An exposed β-strand poses two chemical problems at once: its backbone needs hydrogen-bond partners, and the nonpolar side chains around it need shelter from water. This site on orotidine 5'-phosphate decarboxylase, from a marine sediment metagenome, presents such strands beside a short helix. The sequence used may be just one domain of the enzyme. Every structure and outcome described here is a prediction, and none rests on a binding measurement.

Target sequence: MGVVSKIKEASDLPIIADFKIADVPHTNQRIARCAYDAGADAVIAHAFVGRDSLEAIIKVAEEKGDRGVIVVPNMSHPGASMFIGSVSERMAKLAVDVGATGVIGPATRPKEIMALRSWVGKELLILTPGVGV

Starting design, a 63-residue minibinder: RRYKIFIIIHFGPGSDEDEHVDEAVELVKKDQKKAEELPSDDVVIAITIDPEKNEATLSIVIN

Modelled complex:
């Protein structure tokens, strides 16, 4: 976590710690606490771990001063279609239901981004990293 | 007001180490300066840092 605290010292920008958190509830809480205590403004977690594991992170985020939780409702590599791709709508809606700050979307797939927006509503943050300047 | 620029720090397996911290800080400073020079208020920009690879990527993030 030293890199988070050092970047926090060097920049006023919001810091998202991308651990792709994907564990049972109490382990998710330990990871989130560690990131927030290091100075992260938000963490990134997979939705496929289910409601209880996401809610565990949301609870820590609230305890640490309403920090951010960004949820991954799908992935963009071809293998994602084997399992998680078929339930991506359910996972995106779960992110909304638990009170996540935002979701991750695929930068190069505009139809999927449009679907994601329709599932999560107008207000939720959609982050689409990966397209260069 | 809304943030237009975010830093995303990617962590891989065994990435909880400080060996690349100073390099990551310099990458953030460089890319932040570049991002602040971009003229649009409607664009969300991510500075994505991978400390293990000593890589930084400046990308447009749609919100």
């Amino acid at each position: 976590m030293g890199v988070v605290s050092k970047i926090k010292e060097a920049s006023d920008l919001p810091i998202i710690a991308d651990f792709k958190i994907a564990d049972v509830p109490h382990t998710n809480q330990r990871i989130a606490r560690c990131a927030y205590d290091a100075g992260a403004d938000a963490v990134i977690a997979h939705a496929f771990v289910g409601r209880d594991s996401l809610e565990a992170i949301i609870k820590v985020a609230e305890e640490k001063g309403d920090r951010g939780v960004i949820v991954v409702p799908n992935m963009s590599h071809p293998g994602a279609s084997m399992f998680i791709g078929s339930v991506s709508e359910r996972m995106a809606k779960l992110a909304v239901d638990v009170g996540a700050t935002g979701v991750i979307g695929p930068a190069t797939r505009p139809k999927e981004i449009m679907a994601l927006r329709s599932w999560v509503g107008k207000e939720l943050l959609i982050l689409t990293p990966g397209v260069g300047v | 007001r809304r943030y237009k620029i975010f830093i995303i720090i990617h962590f891989g397996p065994g990435s909880d180490e400080d060996e690349h911290v100073d390099e990551a800080v310099e990458l953030v400073k460089k890319d932040q300066k570049k991002a602040e020079e971009l003229p649009s208020d409607d664009v969300v920009i991510a500075i994505t840092i991978d400390p293990e690879k000593n890589e930084a990527t400046l990308s447009i993030v749609i919100n």

In the starting model, the binder's first strand pairs with the target backbone from P14 to D18. The binder's helix lies against target V3, K6 and I7, and its third strand follows the target from L125 to V133. Each step applies one or two swaps to the incumbent, the best design so far, and is judged against it. Swaps always refer to the binder.

Step 1 combines H10→K and L58→A. H10, in the first strand, hydrogen-bonds to target D18, while L58, in the third, touches target V133 and pairs with its backbone. The combination is predicted to be neutral, so the starting design stays. K10 still rests against D18, but A58 has no lasting contact, and binder F11 loses its backbone bond to D18. New packing elsewhere, including binder F6 against target L127, may offset these losses.

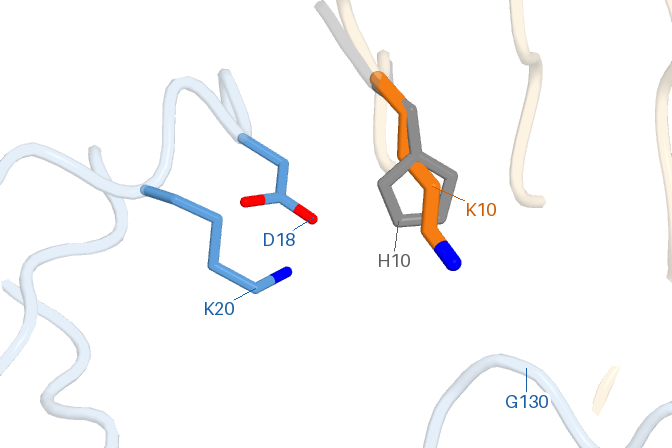
H10→K near target D18, K20 and G130, with the old side chain in gray, the new one in orange and target residues in blue. Only one of the repeated predictions is pictured each time, with dashes for its possible hydrogen bonds; the text counts only contacts that most of the models share.

Step 2 tries I9→N and V21→D. I9 sits among target V4, I7 and I15 while its backbone pairs with I16 and D18, and V21, on the helix, touches target V3 and K6. Predicted binding is weaker, and the variant cannot be placed reliably on the target. Both swaps bring polar groups into largely nonpolar surroundings, where shedding water is probably costly, but their effects cannot be separated.

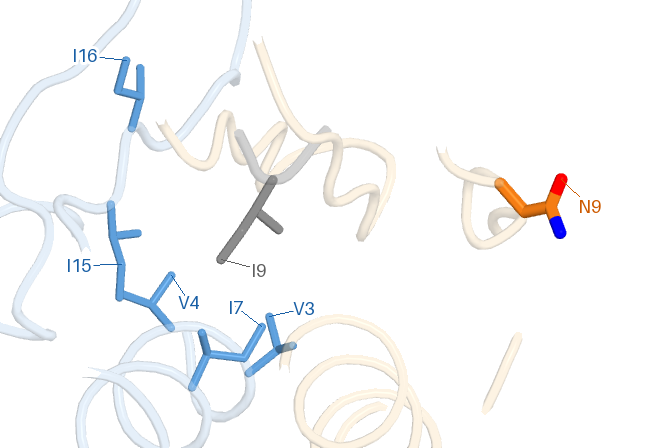
I9→N, overlaid on the earlier pose, among target V3, V4, I7, I15 and I16.

In step 3, I7→L accompanies I9→Y. Binder I7 contacts target I7, L13 and I15, on the same face of the strand that I9 turns toward the target helix. The calculation disfavors the pair and finds no convincing binding arrangement. Tyrosine may be too large here, and leucine lacks the β-branching (a fork at the first side-chain carbon) that suits isoleucine to strands.

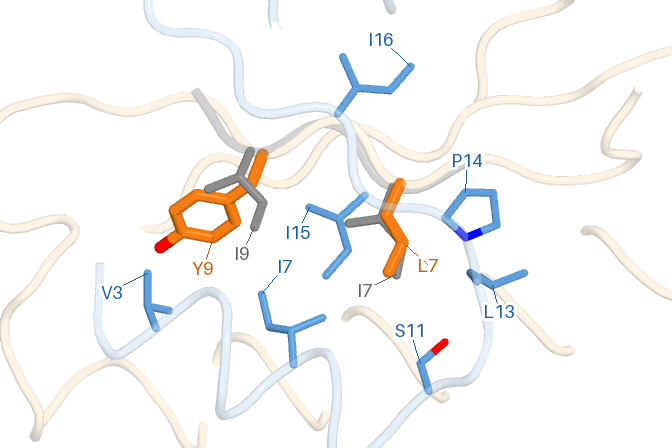
I7→L and I9→Y with target V3, I7, L13, I15 and neighboring residues.

Step 4 makes I9→T and V21→L, again changing the residues that meet the target helix between V3 and I7. This variant underperforms in silico, and its position on the target is uncertain. Threonine keeps the β-branch but is smaller and carries a hydroxyl, so it may fill a nonpolar recess poorly. The longer leucine could also crowd the two helices.

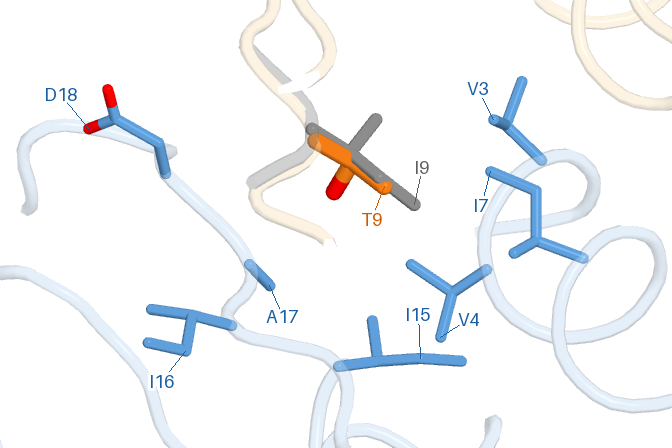
I9→T beside target V3, V4, I7 and the strand from I15 to D18.

Step 5 is I9→W alone, replacing the side chain that touches target V4, I7 and I15. The swap is predicted to be deleterious, with no dependable model of the complex. Here the effect belongs to position 9. Since tryptophan is itself hydrophobic, the likely lesson is that size and shape matter as well.

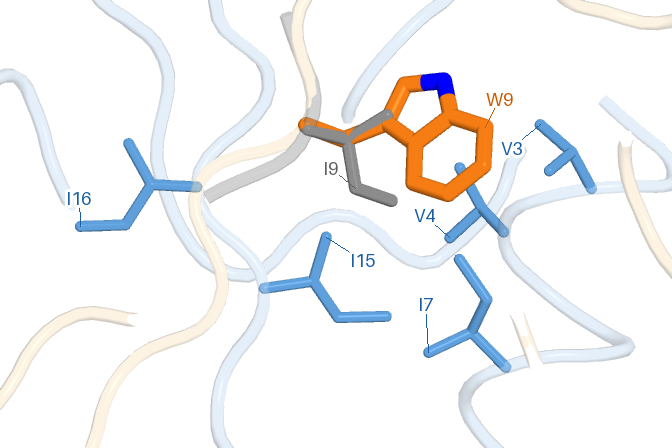
I9→W amid target V3, V4, I7, I15 and I16.

Two aromatic residues change in step 6, through F6→D and F11→L. F6 covers target P14 and I16, and F11, in the loop after the first strand, reaches target V3, V4, A17 and F19. The result is weaker predicted binding, without a well-defined pose. A carboxylate is probably a poor cover for proline and isoleucine, and leucine offers less surface than the ring it replaces. Either could be responsible.

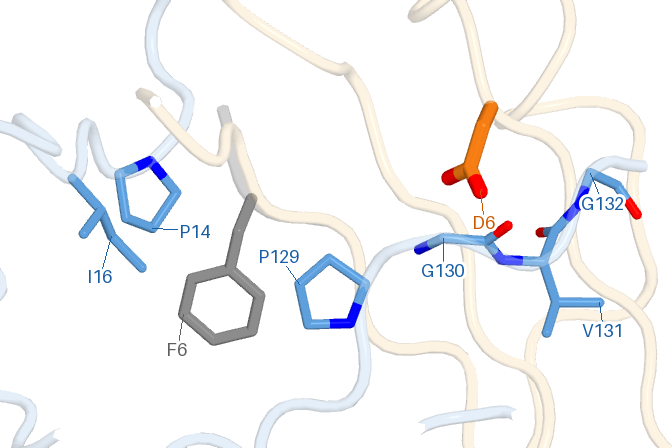
F6→D, superimposed on the earlier pose, with target P14, I16 and P129 through G132.

Step 7 pairs H10→R with N63→M. H10 is the partner of target D18, and the terminal N63 touches target L125 and hydrogen-bonds to the backbone of I126. Together they are predicted to be harmless, but they do not displace the incumbent. R10 lies near the like charge of target K20, and M63 makes no persistent contact. Neither original interaction appears essential in this design.

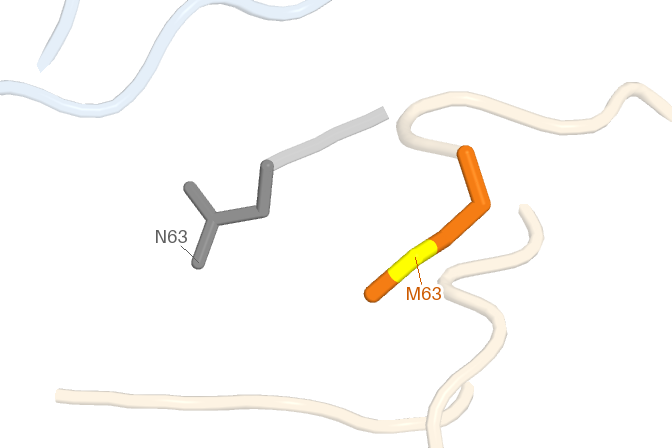
N63→M, with the old binder laid onto the new pose and no target residue near enough to draw.

Step 8 introduces Y3→I and V28→H. Y3, in the opening loop, leans on target P14, and V28, on the helix, meets target I7. The pair is predicted to be harmful, and no trustworthy placement emerges. A polar imidazole may fit badly against I7, although the loss of the tyrosine could contribute.

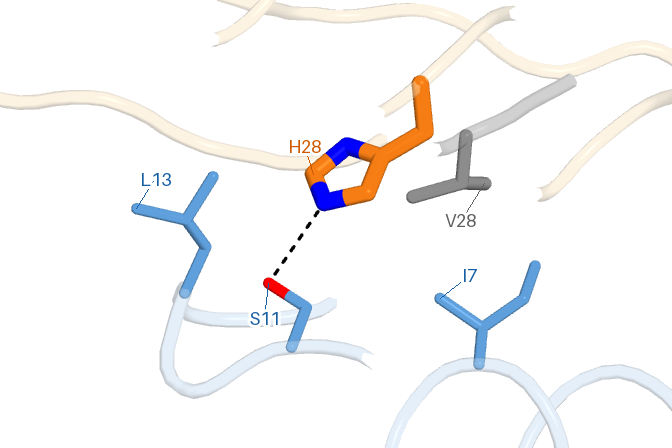
V28→H next to target I7, S11 and L13.

Step 9 alters the binder's tail with V61→T and N63→Q. V61 lies against target L127 and T128, and N63 against L125 and the I126 backbone. Predicted binding is much stronger, and both swaps enter the incumbent. T61 hydrogen-bonds to the side chain and backbone of target T128, while Q63 keeps the I126 bond and adds bonds to target R117. Binder S59 also gains a bond to the T128 backbone, though L58 lets go of V133. Threonine adds a hydroxyl to a valine-like shape and glutamine extends the amide's reach, which plausibly satisfies more polar groups along this edge. The credit belongs to the pair.

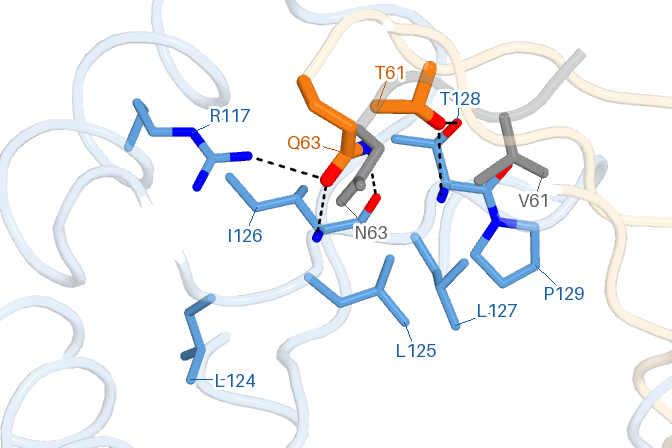
V61→T and N63→Q with target R117 and the stretch from L124 to P129.

Step 10 tests Y3→P, at the contact with target P14, and E37→K, at a helix position with no regular target partner. The calculation is indifferent, and neither swap is kept. P3 still touches P14, suggesting that a small nonpolar ring can stand in for tyrosine.

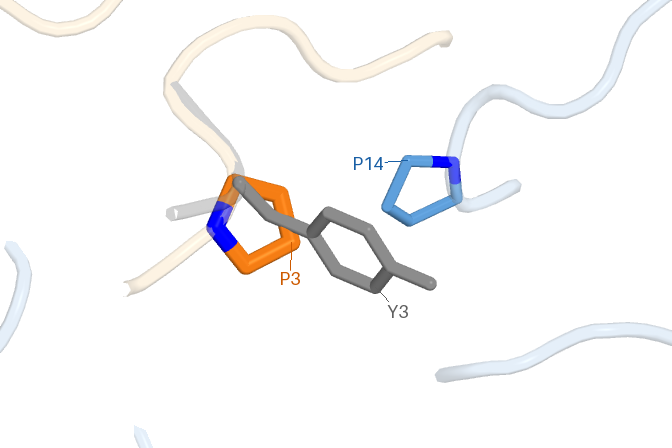
Y3→P beside target P14.

Step 11 is K4→R, in the opening loop, where the lysine makes no sustained contact with the target. It is predicted to be beneficial and is carried forward. The arginine makes none either, so the contacts do not explain the gain.

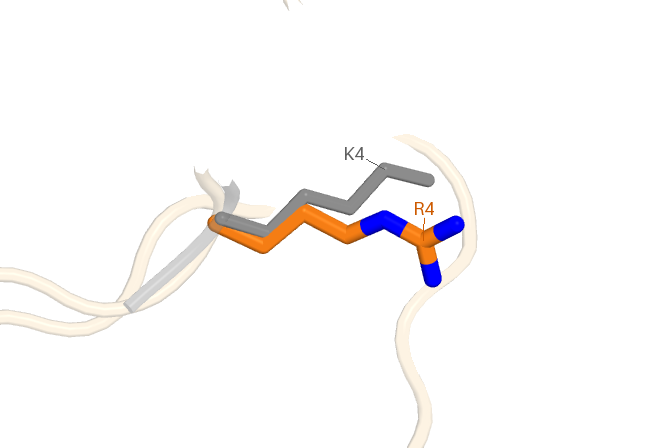
K4→R, with no target residue within drawing distance.

Step 12 applies A24→V to a helix residue that only grazes target V3 and I7. The variant outperforms the incumbent in silico and replaces it. V24 itself only brushes I7. A slightly larger nonpolar group may fill space between the helices, but the contacts give little evidence for that.

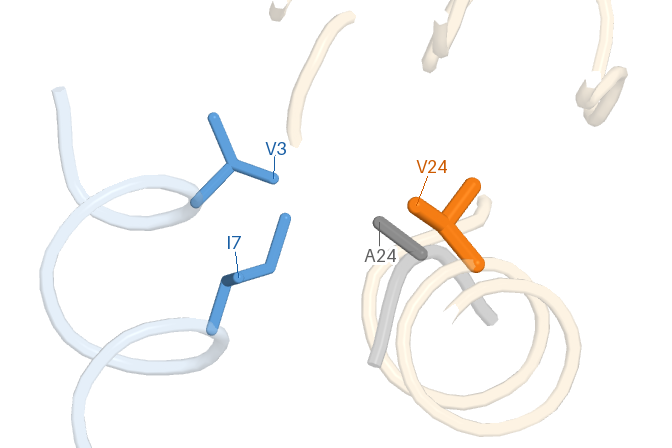
A24→V with target V3 and I7.

Step 13 combines E17→F and D42→I. In the incumbent, E17 on the helix hydrogen-bonds to the backbone of target M1, and the loop residue D42 has no stable target contact. The pair is predicted to be helpful, and both are adopted. F17 settles on target V3, and I42 skims target L125, I126 and L127. Binder V24 now packs against V3 and I7, and the F11 backbone gains a bond to target K20, while a few other contacts lapse. Trading carboxylates for hydrophobic groups probably suits these two nonpolar patches, though neither swap is tested alone.

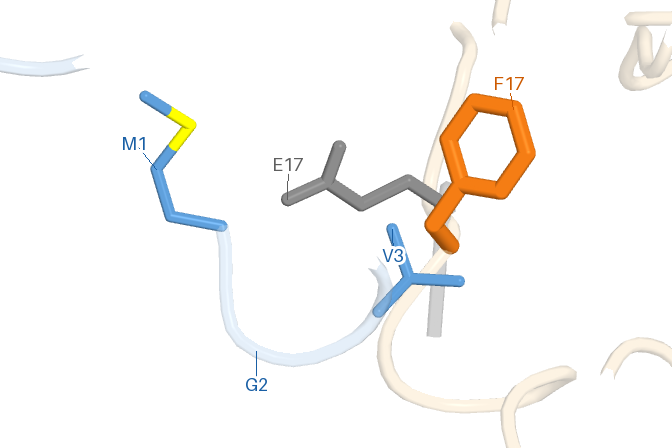
E17→F near target M1, G2 and V3.

Step 14 makes Y3→Q and H10→R, changing the partners of target P14 and D18. The calculation strongly disfavors this variant. R10 forms a salt bridge with D18, but Q3 leaves P14, and binder F11 loses its packing on D18 and its bond to K20. Arginine was tolerated in step 7, as was the proline that kept the P14 contact in step 10, so suspicion falls on glutamine. However, the incumbent has changed since then, and arginine may share the blame. A new salt bridge does not guarantee a better design.

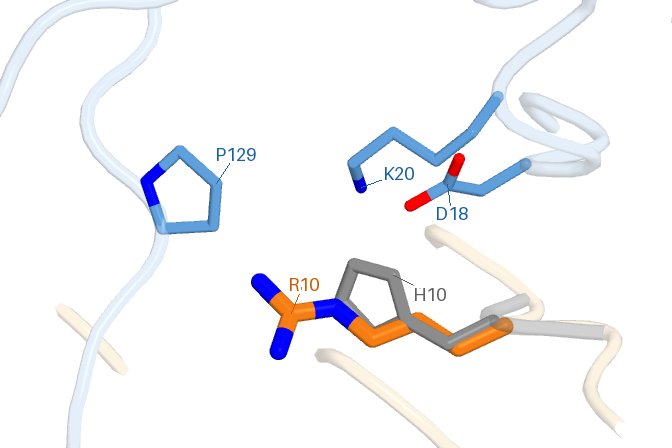
H10→R with target D18, K20 and P129.

Step 15 tries I8→V and V44→L. I8 touches target I16 and P129, and binder V44, in the second strand, also touches P129. Predicted binding is far weaker. V8 retains only I16, and L44 has no consistent target contact. Both positions thus give up P129, a plausible cause, although this step cannot apportion the loss.

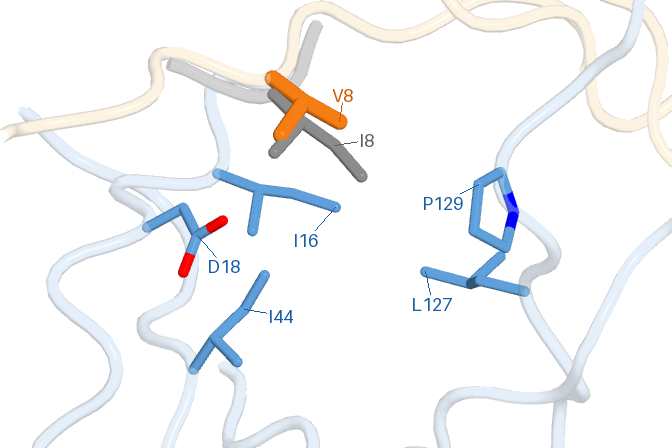
I8→V among target I16, D18, I44, L127 and P129.

Step 16 is E36→L, at a helix position that does not engage the target. It is predicted to be deleterious and is dropped. L36 also stays clear of the target, but binder V25 loses contact with target I7, and Q32 with target L13. The effect may be indirect, through a shift in how the helix sits.

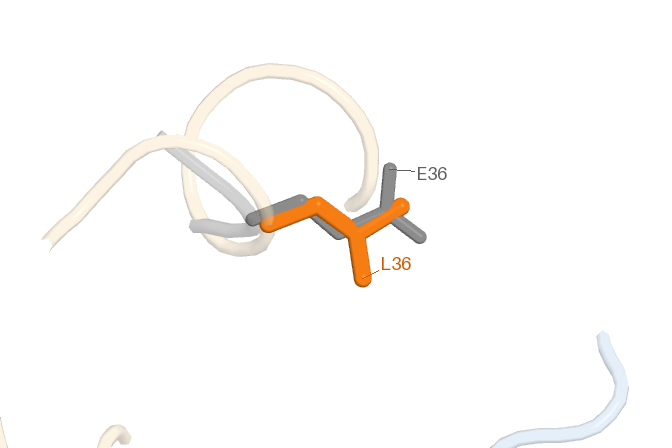
E36→L, with no target residue close enough to show.

Step 17 brings I47→T to the second strand, where the isoleucine makes only glancing contact with target I7. The variant underperforms badly in silico, and its binding mode is unresolved. So slight a contact hardly explains the result. I47 may instead support the binder's own hydrophobic core, which a smaller, polar residue could loosen.

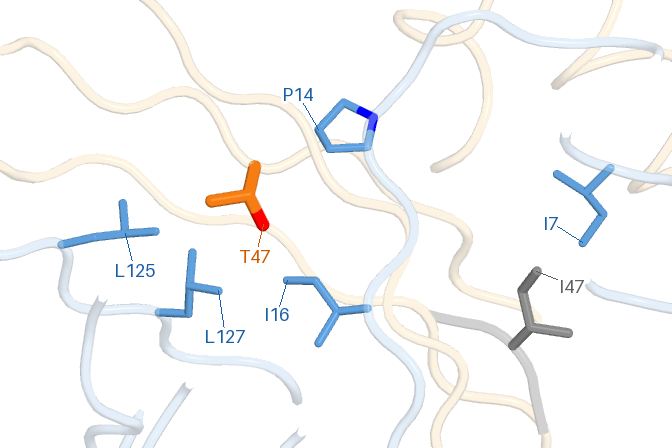
I47→T, placed on the earlier pose, with target I7, P14, I16, L125 and L127.

Step 18 makes Q32→H on the helix, where glutamine hydrogen-bonds to target S11 and rests on L13. The swap is predicted to be very harmful. H32 keeps the L13 contact but loses the S11 bond, and a new bond from binder T61 to the backbone of target G130 does not compensate. The rigid ring probably cannot place a polar atom where the flexible amide does.

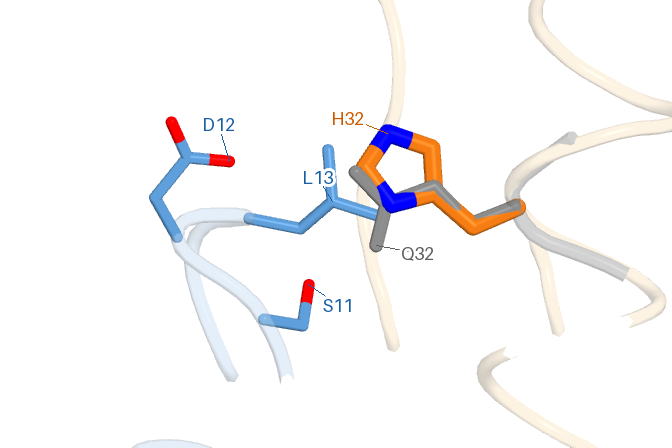
Q32→H alongside target S11, D12 and L13.

Step 19 takes V44→L by itself, replacing the valine that touches target P129. Predicted binding is much weaker. L44 loses P129 and only skirts target L125, I126 and L127, while binder F6, F11 and V24 lose contacts with target L125, K20 and V3, respectively. A longer side chain without the β-branch may nudge the whole binder out of position. This swap could account for step 15 unaided, leaving the effect of I8→V unknown.

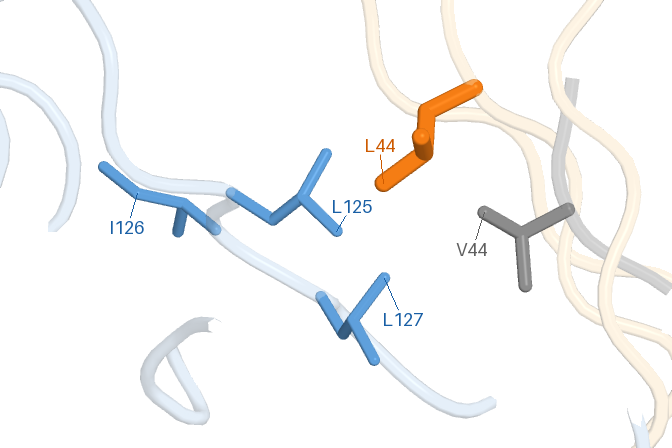
V44→L, with the old binder laid onto the new pose, near target L125, I126 and L127.

The best design overall is the incumbent from step 13, which carries K4→R, E17→F, A24→V, D42→I, V61→T and N63→Q. It far outperforms the starting design in silico, and its interface is modelled with confidence.

Final sequence: RRYRIFIIIHFGPGSDFDEHVDEVVELVKKDQKKAEELPSDIVVIAITIDPEKNEATLSITIQ

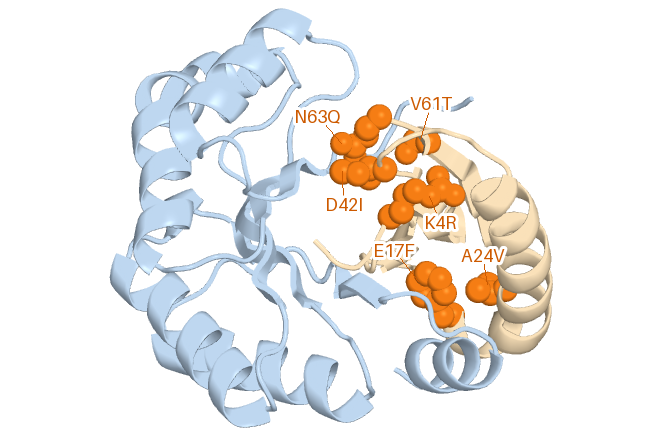
The whole final complex, with the target in pale blue, the binder in pale orange and side chains that differ from the start as orange spheres.

The predictions favor a binder built around a strand that pairs with target P14 to D18 through the backbones of binder I7, I9 and F11. These side chains cover the nonpolar surface between the target's strand and helix, with isoleucine preferred over every variant tried at position 9. On the other face, binder F6 and I8 cover target I16, a compact valine at position 44 meets P129, and tyrosine or proline at position 3 covers P14. Position 10, opposite target D18, shows no demonstrated benefit from a positive charge.

Along the binder's helix, the favored pattern is nonpolar, with F17 and valines at 21, 24, 25 and 28 facing target V3, K6 and I7, followed by a glutamine at 32 that bonds to S11. At the tail, the calculation prefers the hydrogen-bonding pair T61 and Q63 along target I126 to G130, although their exact partners shift between models. It argues against polar or oversized groups in the hydrophobic center, leucine at 44 and histidine at 32. It also cautions against treating residues with little or no target contact, such as binder E36 and I47, as free to change.